User: A tyrosine on one helix stands out in the site where this antibody Fv meets its target, a helix-turn-helix protein from Pedobacter.

Target sequence: MQKKNNQIGKTVSANIRKVREKKNFTQDYLAAKLAISQNAYSKIELGYSKITINRLIEIAIILEVEVRTLLNQGGSK

Starting Fv: VH: EVQLVQSGAEVKKPGESLKISCKGSGYTFTDALIGWVRQMPGKGLEWMGVINPEFSRTRYSPSFQGQVTISADKSISTAYLQWSSLKASDTAMYYCARQEVYNEGRKVDNLIDVWGKGTTVTVSS VL: QSVLTQPPSASGTPGQRVTISCSGSSSNIEKYAIYWYQQLPGTAPKLFIYRNNKRHSGVPDRFSGSKSGTSASLAISGLRSEDEADYYCAAFDSSEAITVFGTGTKVTVL

How do the two fit together?

Model: Every structure here is computed, and each substitution's effect is deduced from how a prediction rates the interface, not from measurement. Numbering is sequential along each chain, and binder residues carry a VH or VL label.

That tyrosine is target Tyr29, and VH Val101, VH Asn103 and VH Val108 of CDR-H3 gather around it. Next door, target Asp28 accepts a hydrogen bond from VL Tyr32. In CDR-H2, VH Phe55 rests against target Glu58, Ile61 and Ile62, while VH Arg57 forms a salt bridge with that glutamate.

User: What does VH Ala32Ser/Tyr102Lys do?

Model: Predicted affinity is far higher, and this candidate becomes the working design. The contacts do not explain the gain. VH position 32, in CDR-H1, has no consistent target contact either way, and VH position 102, in CDR-H3, only grazes target Tyr29 as tyrosine or lysine. Neither substitution can be credited alone.

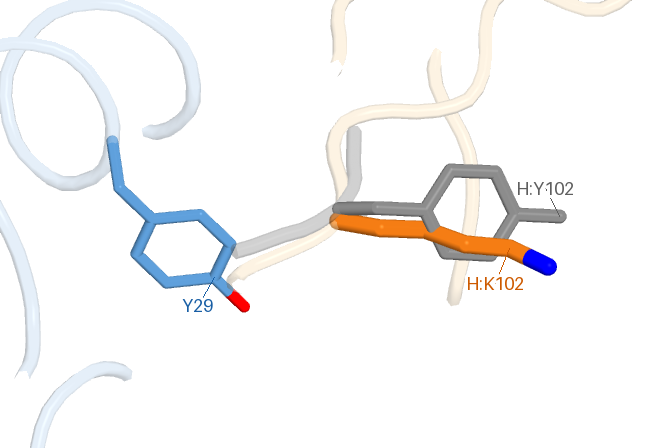
VH Tyr102Lys is shown beside target Tyr29, with the old side chain gray, the new one orange and the target blue. Here and below, any dashes link polar atoms that lie close in one sampled model; the description keeps to bonds found in a majority of the models.

User: What about VH Arg106Gly?

Model: It ranks about the same, so the arginine stays. This CDR-H3 position only brushes target Thr26 before and after, which suggests that the long, charged side chain adds little here.

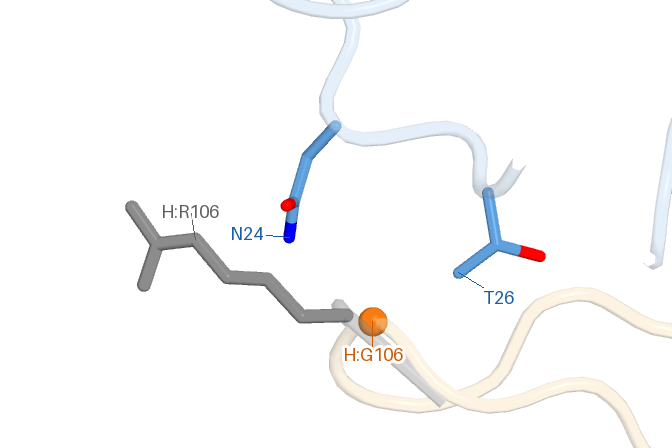
VH Arg106Gly is shown with target Asn24 and Thr26.

User: How does VL Tyr32Phe fare?

Model: It is predicted to bind worse and is dropped. The CDR-L1 ring still lies against target Asp28, but without its hydroxyl it cannot hydrogen-bond to the carboxylate. VL Lys31 gains a salt bridge to the same aspartate, apparently too little to compensate in this design.

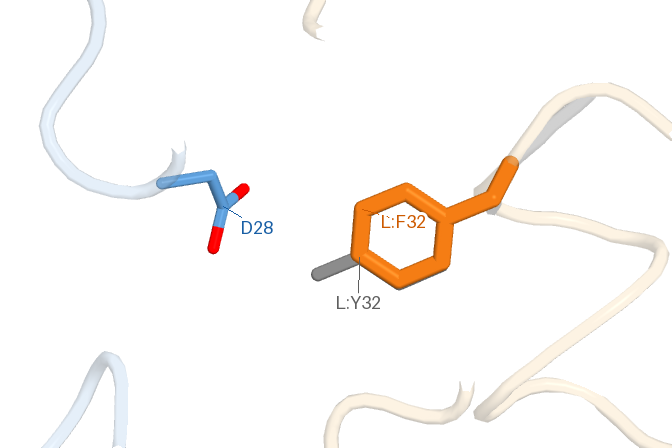
VL Tyr32Phe is shown with target Asp28.

User: And VH Phe55Asn?

Model: This candidate ranks far worse and is set aside. The phenylalanine covers target Glu58, Ile61 and Ile62, whereas the variant cannot be placed reliably on the target, so its contacts are unknown. A small polar amide is probably a poor replacement for a broad ring against isoleucines.

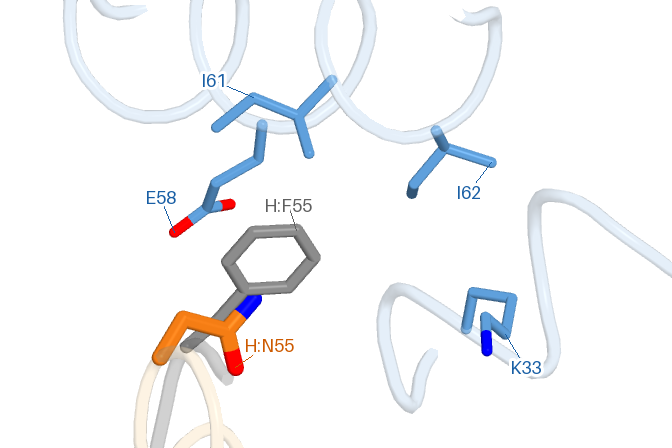
VH Phe55Asn is laid onto the working design's pose, with target Lys33, Glu58, Ile61 and Ile62.

User: What happens with VH Phe55Glu/Arg59Val?

Model: Predicted affinity is far lower, and the working design stands. The Fv adopts a different pose. VH Glu55 now touches target Ser49 and hydrogen-bonds to the backbone of target Lys50, while VH position 59, also in CDR-H2, moves from target Ala35 to Tyr48. A carboxylate would plausibly be unwelcome beside target Glu58 and the isoleucines, but either substitution could contribute.

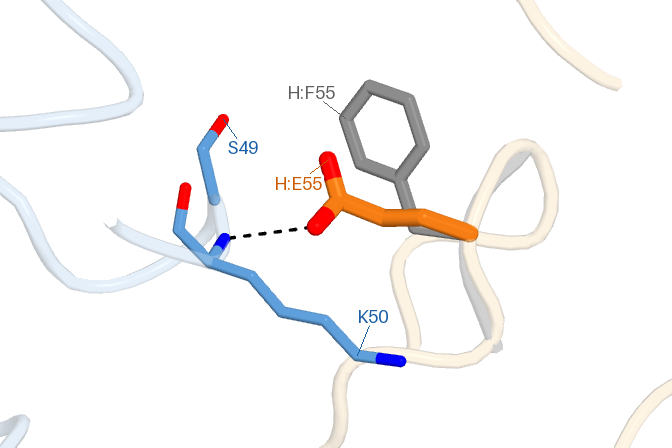
VH Phe55Glu is shown with target Ser49 and Lys50, with the old binder laid onto this candidate's pose.

User: What does VH Asn52Asp/Phe55Leu give?

Model: The pair is expected to hurt greatly and is not kept. In the working design, VH Asn52 of CDR-H2 hydrogen-bonds to the backbone of target Lys33, but the variant has no trustworthy pose to compare. Aspartate lacks the amide's hydrogen-bond donor and leucine offers less surface than phenylalanine, so both are possible causes.

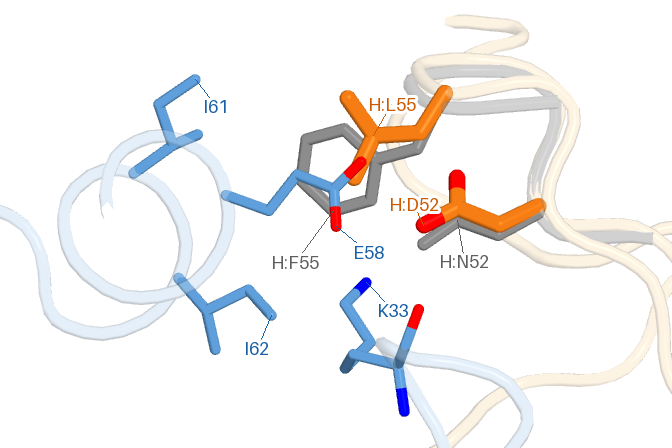
VH Asn52Asp/Phe55Leu is laid onto the working design's pose, with target Lys33, Glu58, Ile61 and Ile62.

User: How about VH Thr58Val?

Model: Predicted affinity is essentially unchanged, and the threonine remains. Both similarly shaped residues make only glancing contact from CDR-H2 to target Ala35, so the hydroxyl seems to matter little.

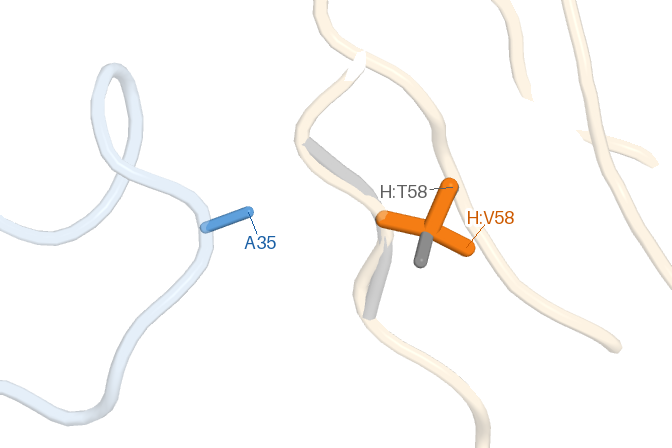
VH Thr58Val is shown with target Ala35.

User: What is the effect of VL Ala97Ser?

Model: It is predicted to bind better and joins the working design. The alanine in CDR-L3 sits against target Ser37. Serine keeps that contact and adds a hydrogen bond to the backbone of target Gln38. VH Arg59 also extends its contact to target Ile36 and Ser37, so the small hydroxyl may help seat both chains against this target loop.

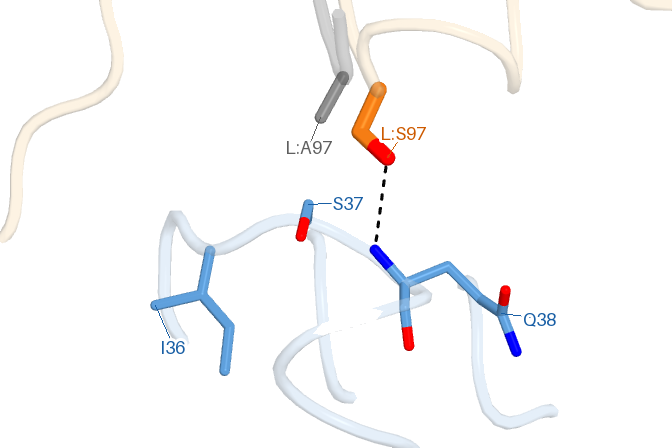
VL Ala97Ser is shown with target Ile36, Ser37 and Gln38.

User: And VH Val108Phe?

Model: This candidate ranks better and is carried forward. Valine touches target Asp28 and Tyr29, and phenylalanine holds those contacts while reaching target Ala32, a turn further along the helix. The larger ring probably buries helix surface that valine cannot reach.

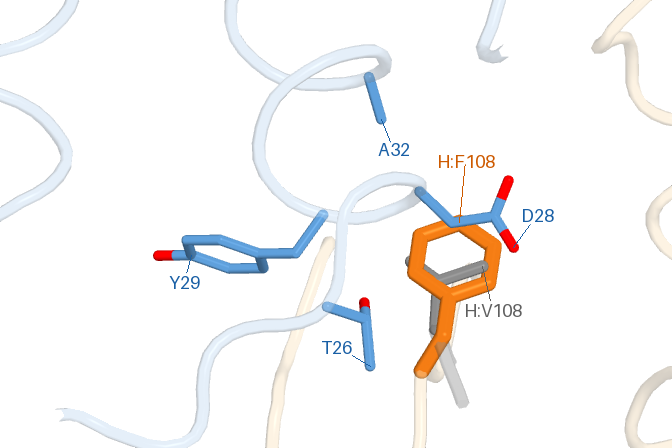
VH Val108Phe is shown with target Thr26, Asp28, Tyr29 and Ala32.

User: What does VH Arg59Glu do?

Model: Predicted affinity is far lower, so the arginine stays. It lies along target Ala35, Ile36 and Ser37, while the shorter glutamate reaches only the alanine. Lost coverage of the loop is a likely cause. The charge reversal may also count, although this arginine has no modelled salt bridge to the target.

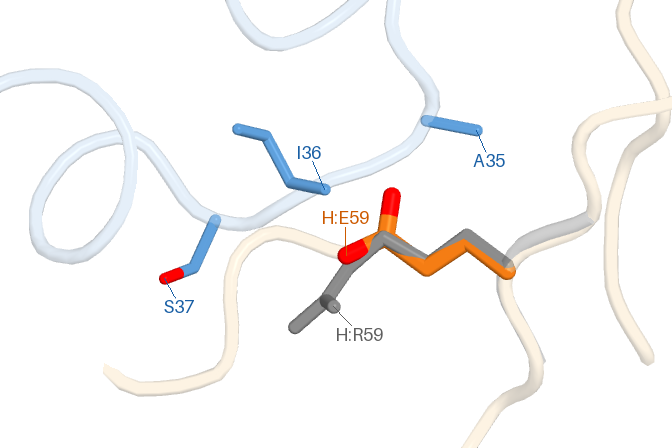
VH Arg59Glu is shown with target Ala35, Ile36 and Ser37.

User: How does VH Asp31Lys compare?

Model: It ranks level with the working design and is not adopted. This CDR-H1 residue hydrogen-bonds to target Lys33 through its own backbone, and the bond survives the substitution. That is presumably why a charge reversal is tolerated here.

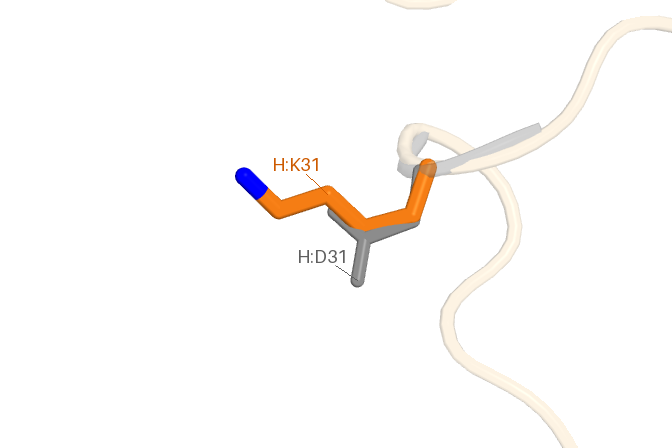
VH Asp31Lys is shown with no target residue near enough to draw.

User: What about VH Phe55Pro?

Model: It is predicted to bind far worse and is discarded. Proline still touches target Glu58 but loses target Ile61 and Ile62. This suggests that covering the hydrophobic patch matters, though proline may also distort the CDR-H2 backbone.

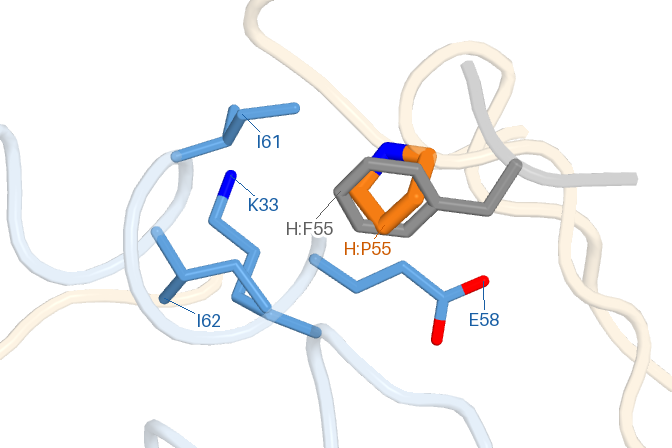
VH Phe55Pro is shown with target Lys33, Glu58, Ile61 and Ile62.

User: And VH Asn52Tyr/Phe55Met?

Model: The candidate ranks far worse, leaving the working design as it is. VH Tyr52 leans on target Lys33 but lacks the asparagine's hydrogen bond to its backbone. VH Met55 reaches target Glu58, Ile61 and Ile62, as the phenylalanine does. The cost could lie in the missing bond, the tyrosine's bulk or a flexible chain replacing a flat ring, and this pair cannot separate them.

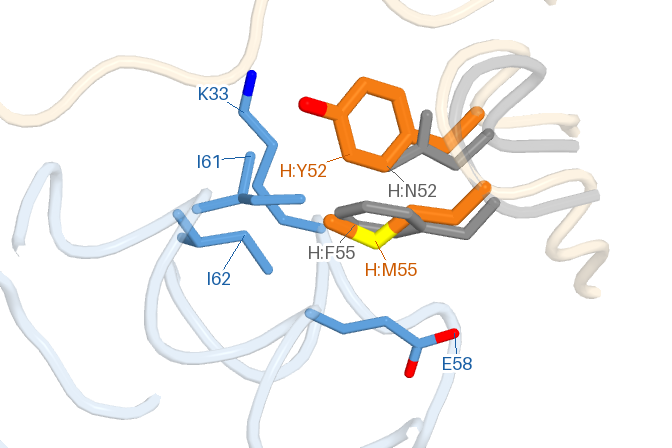
VH Asn52Tyr/Phe55Met is shown with target Lys33, Glu58, Ile61 and Ile62.

User: What comes of VL Ile34Val?

Model: It is expected neither to help nor to hurt, and the isoleucine is retained. Neither residue at this CDR-L1 position makes lasting contact with the target, so trimming a carbon appears to leave the interface alone.

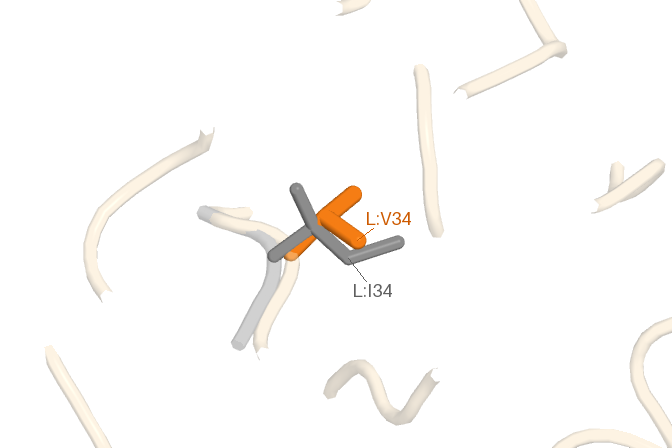
VL Ile34Val is shown with no target residue within drawing range.

User: How does VL Tyr32Phe/Phe92His fare?

Model: Predicted affinity is about the same, and neither substitution is kept. VL Phe32 again touches target Asp28 without the hydrogen bond, while VL position 92, in CDR-L3, only skims that aspartate before and after. The contacts do not show why losing the hydroxyl is tolerated this time. The histidine might compensate, or the substitutions adopted in between might make the bond less important.

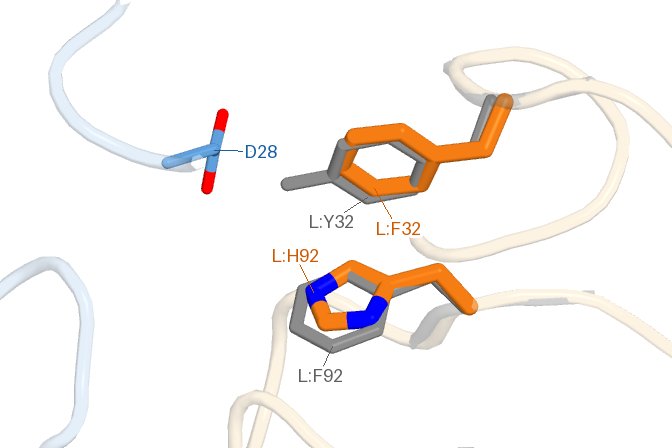
VL Tyr32Phe/Phe92His is shown with target Asp28.

User: What happens with VH Phe55Asn/Phe108Asn?

Model: It is predicted to bind far worse and is rejected. Small amides replace the ring on target Glu58, Ile61 and Ile62 and the ring on target Asp28, Tyr29 and Ala32, and no dependable arrangement of the complex emerges. VH Phe55Asn already ranks far worse by itself, so this says little about VH Asn108.

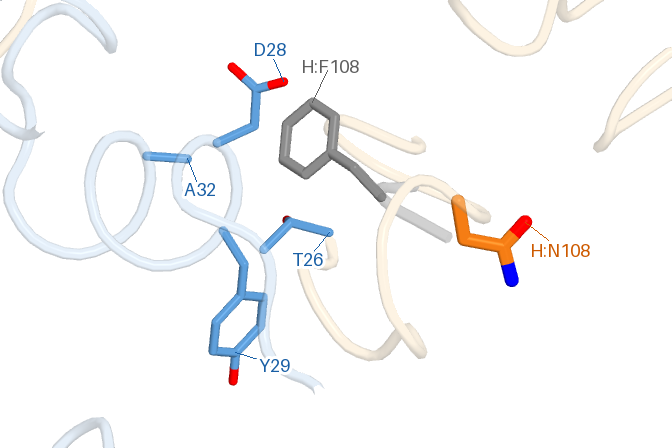
VH Phe108Asn is laid onto the working design's pose, with target Thr26, Asp28, Tyr29 and Ala32.

User: What about VH Glu54Ser/Phe108Gly?

Model: This pair is expected to hurt a great deal and is left behind. VH Gly108 gives up the ring's contacts with target Asp28, Tyr29 and Ala32, instead hydrogen-bonding through its backbone to target Thr26. Nearby, VH Asn103 loses a hydrogen bond to target Thr26, and VH Arg106 no longer rests against target Asn24. In CDR-H2, VH Ser54 loses only the glutamate's faint contact with target Ile61. A less well supported CDR-H3 seems the likelier cause, though the glycine is not tested alone.

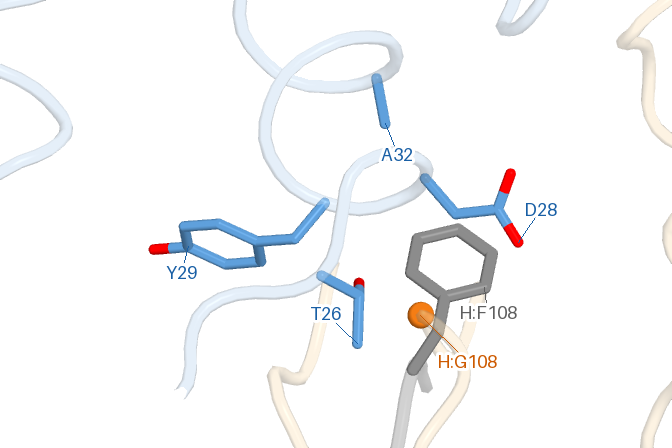
VH Phe108Gly is shown with target Thr26, Asp28, Tyr29 and Ala32.

User: What does VH Asn103Arg/VL Ser97Gly do?

Model: Predicted affinity is lower, and the working design is unchanged. VH Asn103 hydrogen-bonds to the backbones of target Asn24 and Thr26 and to that threonine's side chain. Arginine stays against target Phe25 and Tyr29 but trades this network for a bond to the backbone of target Lys23. VL Gly97 loses the serine's hold on target Ser37 and Gln38. Either loss could account for the drop.

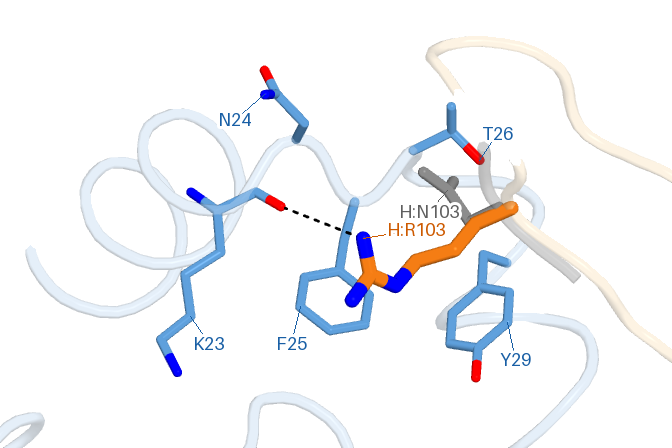
VH Asn103Arg is shown with target Lys23, Asn24, Phe25, Thr26 and Tyr29.

User: Which design ranks best overall?

Model: The best carries VH Ala32Ser/Tyr102Lys/Val108Phe and VL Ala97Ser. It ranks far better than the starting Fv, and its interface is predicted with confidence.

Final Fv: VH: EVQLVQSGAEVKKPGESLKISCKGSGYTFTDSLIGWVRQMPGKGLEWMGVINPEFSRTRYSPSFQGQVTISADKSISTAYLQWSSLKASDTAMYYCARQEVKNEGRKFDNLIDVWGKGTTVTVSS VL: QSVLTQPPSASGTPGQRVTISCSGSSSNIEKYAIYWYQQLPGTAPKLFIYRNNKRHSGVPDRFSGSKSGTSASLAISGLRSEDEADYYCAAFDSSESITVFGTGTKVTVL

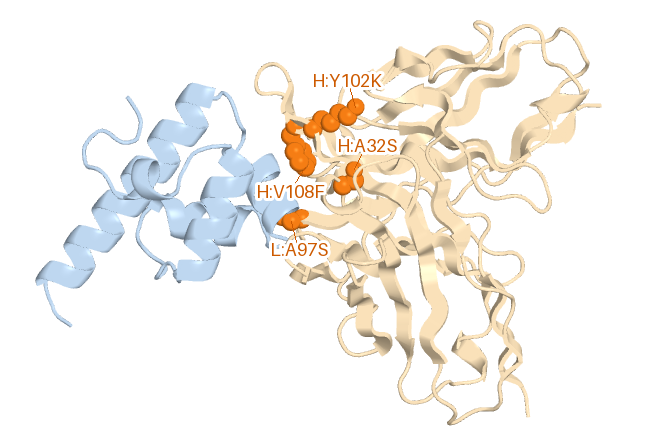
The whole final complex is shown with the target pale blue, the binder pale orange and the side chains that differ from the start as orange spheres.

User: So what does this target want from a binder?

Model: The predictions favor aromatic rings on its helical surfaces: VH Phe55 over target Ile61 and Ile62, and VH Phe108 over target Asp28, Tyr29 and Ala32. They also favor the long VH Arg59 along the target loop from Ala35 to Ser37, and short polar side chains that bond to the target's backbone. VL Ser97 is the clearest example, while VH Asn52 and VH Asn103 are supported only by paired substitutions. The hydroxyl of VL Tyr32 appears useful at target Asp28, depending on context, and VH Ser32 with VH Lys102 is favored as a pair for reasons the contacts leave open.

The predictions offer little gain from the substitutions tried at VH positions 31, 58 and 106 or VL position 34. They argue against glutamate at VH position 59, more tentatively against glycine at VH position 108 or VL position 97, and most consistently against giving up the ring at VH position 55.